# Mutational analysis of a minibinder against an epoxide hydrolase

The target is an epoxide hydrolase from the Terrabacteria group.

Target sequence: MTTTEEFMSALQNAESSKDPSGLVALHAGDVTLSNLTSKTWKGTEGAQEFWERYLGDFETIHSEFTHHHESGGQGVMEWNAKGKLKNGDDIEYRGVSIIEIKDGKVGAFRTYYDSAAFVNPAQD

Starting binder sequence: MSEEDIREFYRLADRLRRFAEEHGIELYLARIYIMLGLEALRNRDKSLFAAVLAMLRREYRKYVKE

Predicted starting complex, target first:
């Protein structure tokens, strides 16, 4: 099982259990994480915060990974996510996530998605 | 990154854009892959470019038949 496959499985487990600890354990101690905001999270504490914030935005969320490619220490993942926001609105959106892999751990995480899916219920 | 791969990237991007316009559809994932490919070229990130080009080829095959 590749590091990218381990990451995808751990993310789905975090989504179903609402516990990101297994996912966070896959991150390097000096990891950086970013999404479409201007903030960068760093280190194990940053990874814990990033994934807790992600899970906390939803009443439910499930990511389906439709395709991925791992090459030269980069894992690129295509996904479709479905869920329910805390305000009760259903949401479905698609995106791409990237991990940089260092010694079998996630050294960087970046994600890109259709932020328009959030425009009406929330202003990002 | 080879010159051939760079030319293929731009060719796929152009054909997908034209396909979307001709059929009145949005190829949202293709737009992300194109953006990431341009970033990889700007940063001379060979590994990211190779991975993104592979994803863009697969996206192309979903929609464009030759």
């Amino acid at each position: 099982m590749t590091t990218t496959e381990e990451f995808m499985s751990a993310l789905q487990n975090a989504e179903s259990s609402k516990d990101p600890s297994g996912l966070v354990a896959l991150h390097a101690g000096d990891v950086t994480l970013s999404n479409l905001t201007s903030k960068t999270w760093k280190g194990t504490e940053g990874a814990q915060e990033f994934w807790e914030r992600y899970l906390g935005d939803f009443e439910t969320i499930h990511s389906e990974f439709t395709h991925h490619h791992e090459s030269g220490g980069q894992g690129v993942m295509e996904w479709n996510a479905k869920g329910k926001l805390k305000n009760g609105d259903d949401i479905e959106y698609r995106g791409v996530s990237i991990i940089e892999i260092k010694d079998g751990k996630v050294g960087a995480f970046r994600t890109y998605y259709d932020s328009a899916a959030f425009v009406n219920p929330a202003q990002d | 990154m080879s010159e051939e791969d760079i030319r293929e990237f731009y060719r796929l991007a152009d054909r997908l854009r034209r396909f979307a316009e001709e059929h009145g559809i949005e190829l949202y994932l293709a737009r992300i892959y194109i953006m990431l490919g341009l970033e990889a070229l700007r940063n001379r990130d060979k590994s990211l470019f190779a991975a993104v080009l592979a994803m863009l080829r697969r996206e192309y095959r979903k929609y464009v038949k030759e």

All structures and binding effects described here are computed predictions, and none comes from measurement.

## 1. I32Y

The effect of I32Y on this binder is a large drop in predicted affinity. The binder's Ile32, in helix 2, packs against Val96 and Tyr112 on the target's sheet. With tyrosine there, no reliable bound structure emerges. A long ring with a polar tip probably does not fit a space suited to a compact hydrophobic side chain.

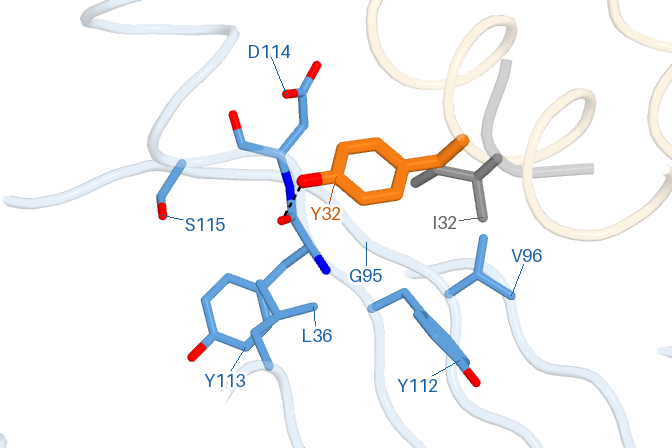
I32Y beside target Val96 and Tyr112, with the old side chain in gray, the new one in orange and target residues in blue. Throughout, dashed lines are the polar contacts of just the one model drawn; the description keeps to bonds found in a majority of the models.

## 2. E39P

In the calculations, E39P appears to compromise binding. The binder's Glu39, further along helix 2, forms a salt bridge with target Arg110, whereas the mutant cannot be placed on the target with confidence. Proline removes the charge and also lacks the backbone NH that a helix needs, so either loss could be responsible.

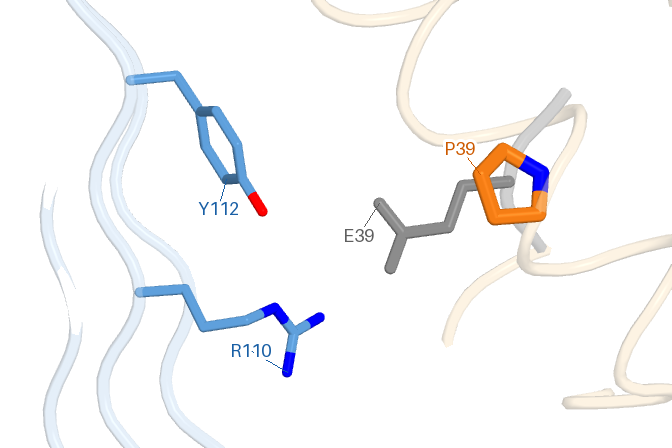
E39P with target Arg110 and Tyr112.

## 3. Y28M + D45L + M55K

Owing to Y28M + D45L + M55K, the modelled complex weakens greatly. In the starting binder, Tyr28 of helix 2 hydrogen-bonds to the backbone of target Tyr113 and Asp114, while the loop residue Asp45 only grazes target Gln74. Met55, in helix 3, rests on target His67, His68, His69 and Val76.

The mutant's binding position is uncertain. Burying a lysine charge in place of methionine is a plausible cost, but the three mutations cannot be separated.

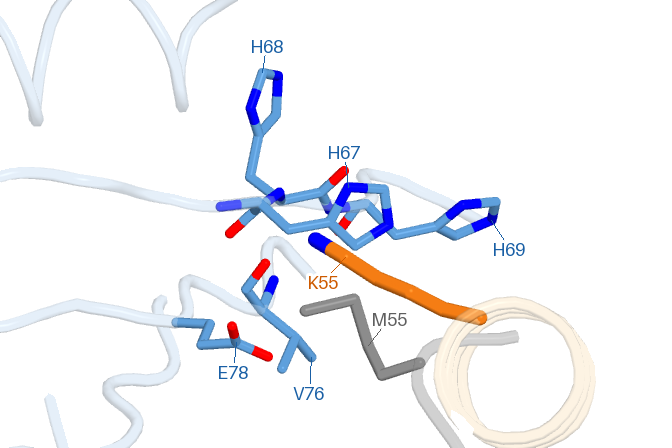
M55K, laid onto the earlier design's pose, with target His67, His68, His69, Val76 and Glu78.

## 4. L29F

Introducing L29F into the binder greatly increases its predicted affinity for the target. Leu29, in helix 2, lies against target Glu78 and Gly95; phenylalanine keeps these contacts and extends to Arg94 and Val96. Glycine has no side chain, so it probably leaves a flat opening on the sheet that a ring covers better than leucine does.

Nearby, the binder's Tyr28 shifts its packing and backbone hydrogen bond from target Tyr113 to Arg94, and its Ile32 loses touch with target Tyr112. Binder Ser47 gains a hydrogen bond to target Gln74. L29F is carried forward.

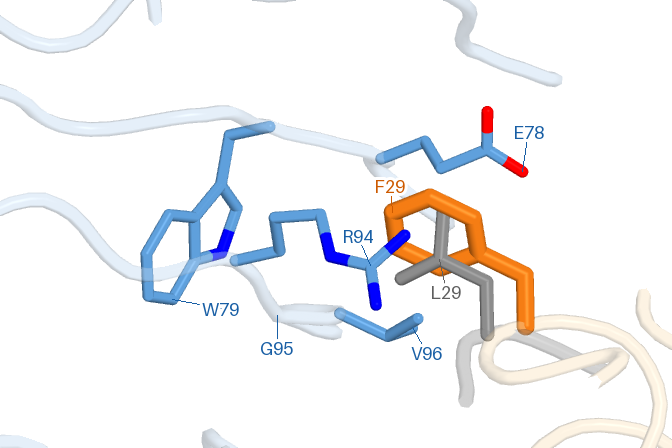
L29F with target Glu78, Arg94, Gly95 and Val96.

## 5. F29M + L48M + R58E

Should F29M + L48M + R58E be made, predicted recognition of the target deteriorates sharply from the best design so far. Binder Met29 no longer reaches target Val96, and Tyr28 loses its hydrogen bonds to the target backbone. In helix 3, Met48 leaves target Ile98 for His69, Ser71, Gln74 and Val76.

Glu58 merely brushes target His67, giving up the arginine's hydrogen bond there and its salt bridge with target Glu78. Loss of the ring and reversal of the charge may both contribute.

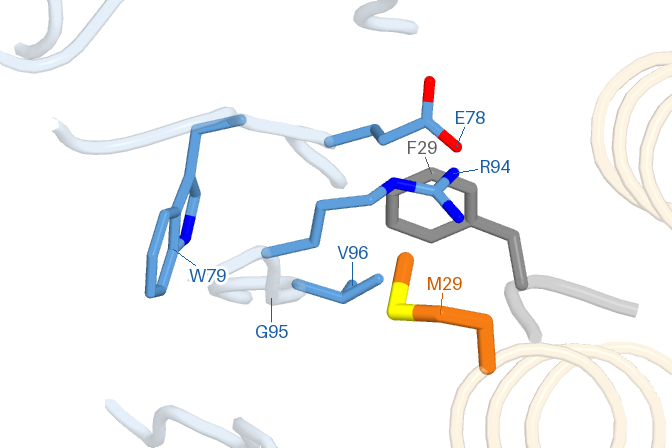
F29M with target Glu78, Arg94, Gly95 and Val96.

## 6. A54Y

A54Y is expected to improve binding. The binder's Ala54, in helix 3, touches target His69, and tyrosine keeps the same partner. The likely advantage is area, since an aromatic ring can cover much more of a histidine than a methyl group can. The best design so far now carries L29F + A54Y.

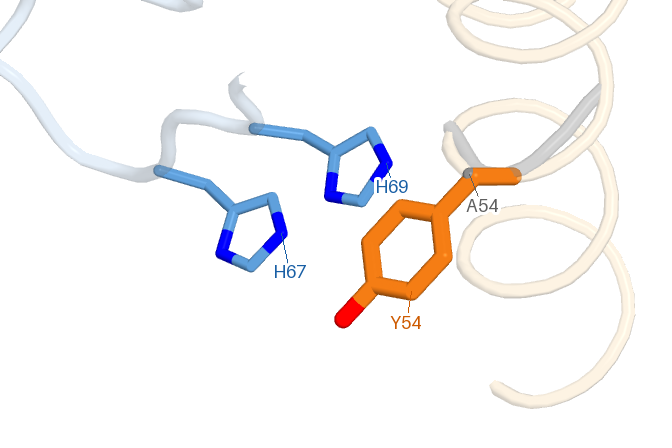
A54Y with target His67 and His69.

## 7. Y54F

With Y54F, the binder's predicted affinity stays about the same. Phenylalanine packs on target His69 just as tyrosine does, which suggests that the ring supplies the benefit and the hydroxyl adds little. Tyr54 is retained.

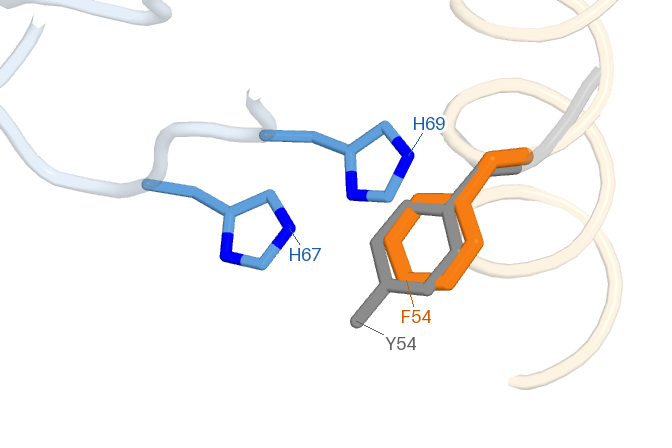
Y54F with target His67 and His69.

## 8. M35E + E39D + E59D

According to the modelling, M35E + E39D + E59D appears to impair binding. Binder Met35, in helix 2, packs on target Tyr112, but glutamate there finds no stable partner. Asp39 keeps its charge yet loses the salt bridge to target Arg110, presumably because it is too short. Asp59, in helix 3, remains near the like-charged target Glu78.

The two lost helix 2 contacts are the likeliest causes, though neither is isolated here.

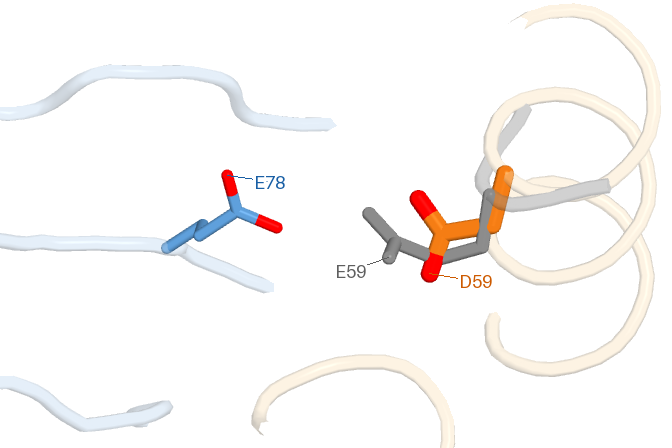
E59D with target Glu78.

## 9. I32Q + E39R + Y54L

As a result of I32Q + E39R + Y54L, the predicted complex is much weaker. No dependable binding arrangement is found, so any explanation rests on the earlier structure. In that structure, binder Gln32 would put a polar amide against target Val96, Arg39 would face the positive target Arg110, and Leu54 would leave target His69 without an aromatic partner. Any of these could be costly.

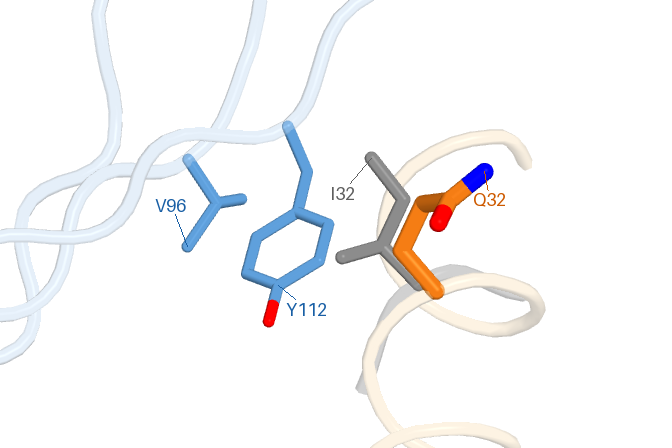
I32Q, laid onto the earlier design's pose, with target Val96 and Tyr112.

## 10. E39F

Introducing E39F decreases the binder's computed affinity. The salt bridge to target Arg110 disappears, and the phenylalanine makes no lasting contact in return. Because phenylalanine is compatible with a helix, this design points to the value of the salt bridge more clearly than E39P does.

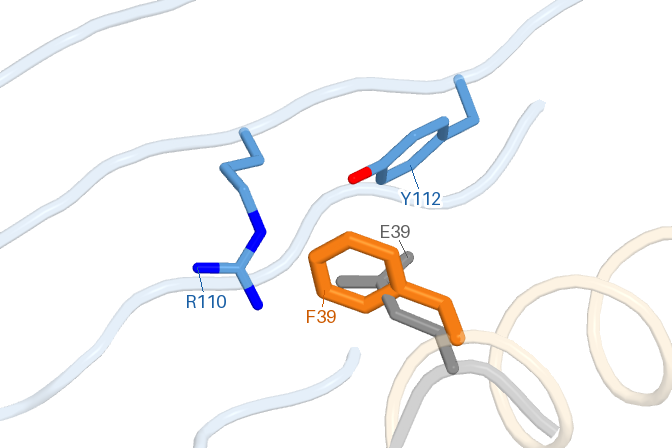
E39F with target Arg110 and Tyr112.

## 11. S47D + A50D + R58I

If S47D + A50D + R58I is made, modelled recognition of the target improves. All three positions lie in helix 3. Binder Ser47 hydrogen-bonds to target Gln74, whereas Asp47 settles against Ser71, Gly72 and Gln74 and hydrogen-bonds to the backbone of Gly73. A carboxylate is well suited to the exposed NH groups of such a turn.

Binder Asp50 just skims target Ser71, where alanine had no steady contact, and Ile58 keeps the packing on target His67 without arginine's hydrogen bond. Elsewhere in the binder, Asp45 gains a hydrogen bond to target Gln74, Ile32 regains Tyr112 and Ala51 meets Val76, while Leu48 leaves Ile98. The gain belongs to the set, and all three mutations join L29F + A54Y in the best design so far.

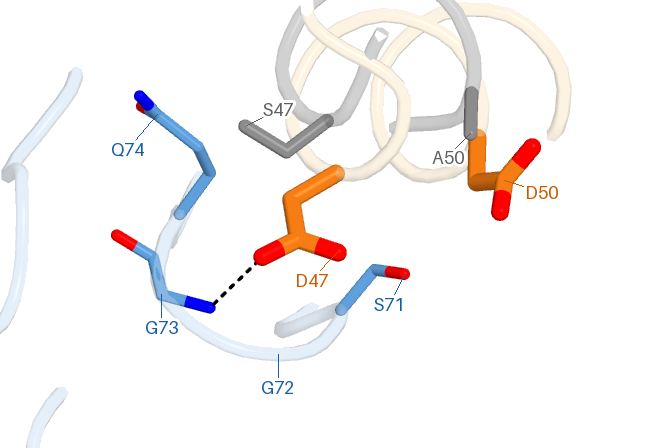
S47D and A50D with target Ser71, Gly72, Gly73 and Gln74.

## 12. E26R

E26R is expected to leave binding essentially as it is. Position 26 lies in a binder loop, and neither side chain engages the target steadily, which probably explains why reversing the charge matters so little. Glu26 stays.

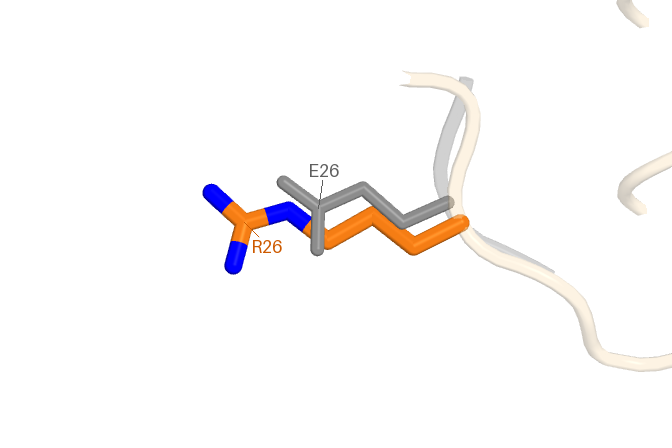
E26R, with no target residue close enough to be drawn.

## 13. Y28F + F29K + Y54A

What Y28F + F29K + Y54A does to this binder is lower its predicted affinity substantially. Binder Phe28 packs on target Arg94, Tyr113 and Asp114 but cannot make tyrosine's hydrogen bonds. Lys29 gains a salt bridge to target Glu78 and a hydrogen bond to Asn80, while abandoning Gly95 and Val96. Ala54 still touches target His69, without a ring.

Both aromatic residues that helped individually are removed here, and the new polar contacts apparently do not compensate.

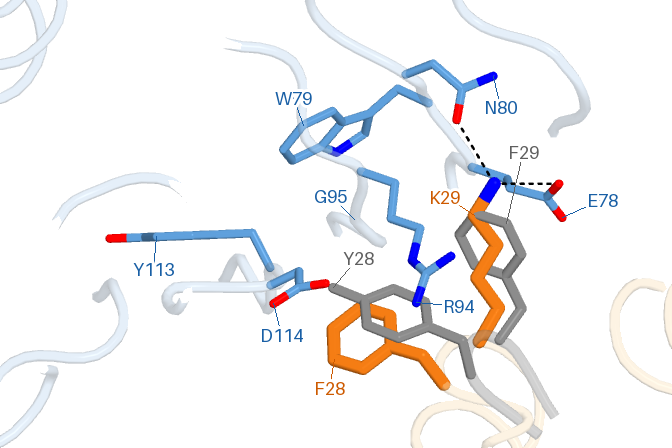
F29K and Y28F with target Glu78, Asn80, Arg94, Gly95, Tyr113 and Asp114.

## 14. E66R

In the predictions, E66R appears to be neutral. This is the binder's C-terminal residue, and it makes no consistent contact with the target as either glutamate or arginine. The mutation is not carried forward.

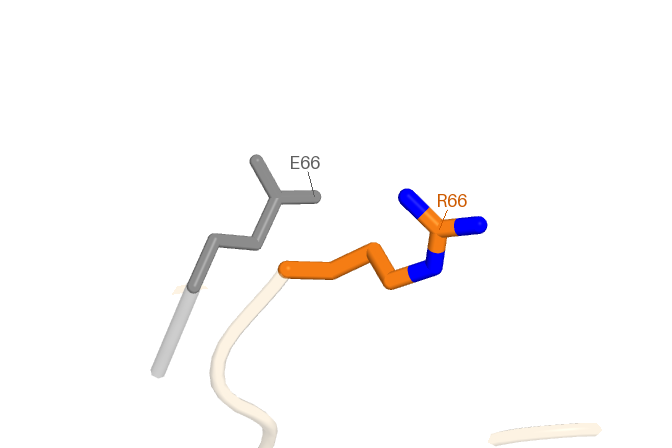
E66R, with no target residue near enough to be shown.

## 15. E39D + D47L + A51M

Owing to E39D + D47L + A51M, the computed complex weakens markedly. Binder Asp39 again fails to bridge to target Arg110. Leu47 loses aspartate's fit against the target turn and its hydrogen bond to Gly73, making a backbone hydrogen bond to Gln74 instead.

Met51 reaches beyond alanine's partner, target Val76, to His69, Ser71 and Gln74. Yet binder Asp45 and Leu48 both lose target Gln74, and binder Leu36 loses Ile98. The larger residue may wedge the surfaces apart, although its share of the loss is unknown.

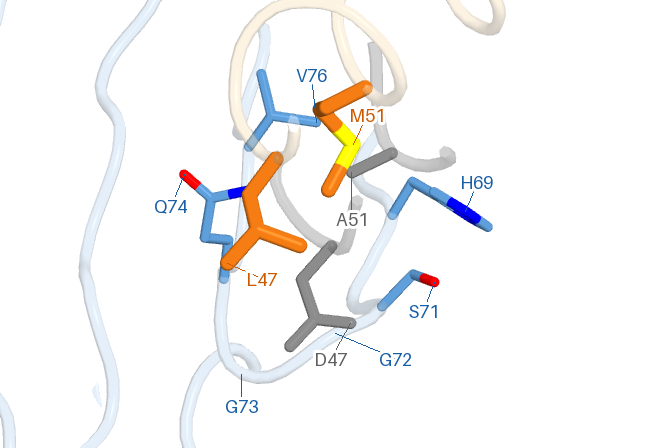
A51M and D47L with target His69, Ser71, Gly72, Gly73, Gln74 and Val76.

## 16. Y28L

Introducing Y28L leaves the binder's predicted affinity roughly unchanged. Leucine keeps the packing on target Arg94 but loses the contact with Asp114 and the hydrogen bonds to both backbones. Those bonds therefore seem dispensable, perhaps because water can satisfy the same groups. This also suggests that position 28 is not the main problem in designs 3 and 13. Tyr28 is kept.

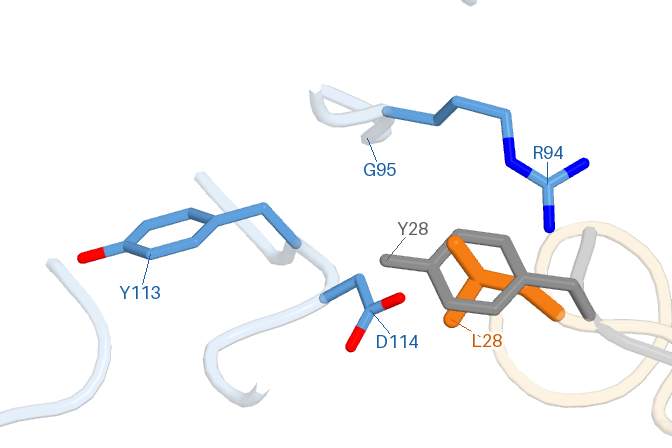
Y28L with target Arg94, Gly95, Tyr113 and Asp114.

## The preferred design and what the target favors

The best design overall is design 11, which carries L29F + S47D + A50D + A54Y + R58I. It has a confidently modelled interface and is predicted to bind far better than the starting binder.

Final binder sequence: MSEEDIREFYRLADRLRRFAEEHGIELYFARIYIMLGLEALRNRDKDLFDAVLYMLRIEYRKYVKE

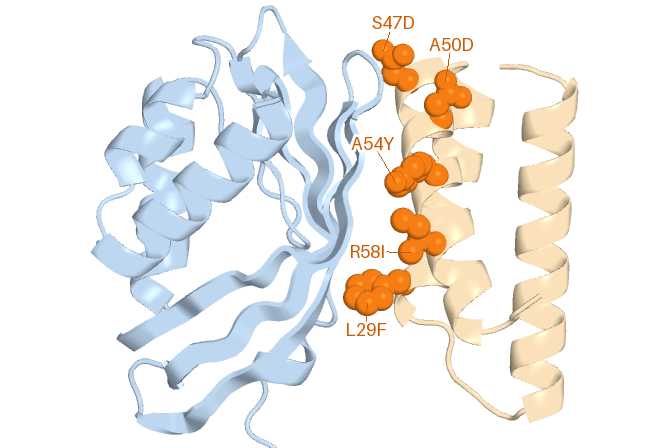
The whole final complex, with the target in pale blue, the binder in pale orange and side chains that differ from the start as orange spheres.

The predictions favor two helices laid across the target's sheet, with close hydrophobic packing supported by well-placed acidic residues. On binder helix 2, they favor phenylalanine at 29 over target Gly95 and Val96, compact isoleucine at 32 against Val96 and Tyr112, and glutamate at 39 to reach Arg110. Binder Tyr33, Met35 and Leu36 complete this face, though none is tested alone.

On binder helix 3, the predictions favor an aromatic ring at 54, either tyrosine or phenylalanine, against target His69. With evidence only from combined mutations, they also favor aspartate at 47 by the target's Gly72–Gly73 turn, alongside Asp50 and Ile58, with a small residue at 51 and methionine at 55 over target Val76. Binder positions 26 and 66 tolerate charge reversal, and 28 accepts leucine.

The predictions argue against a bulky ring at binder position 32 and against losing the salt bridge at 39. More tentatively, they disfavor polar or charged side chains at the packed positions 29, 32, 35 and 55, even where these offer new hydrogen bonds.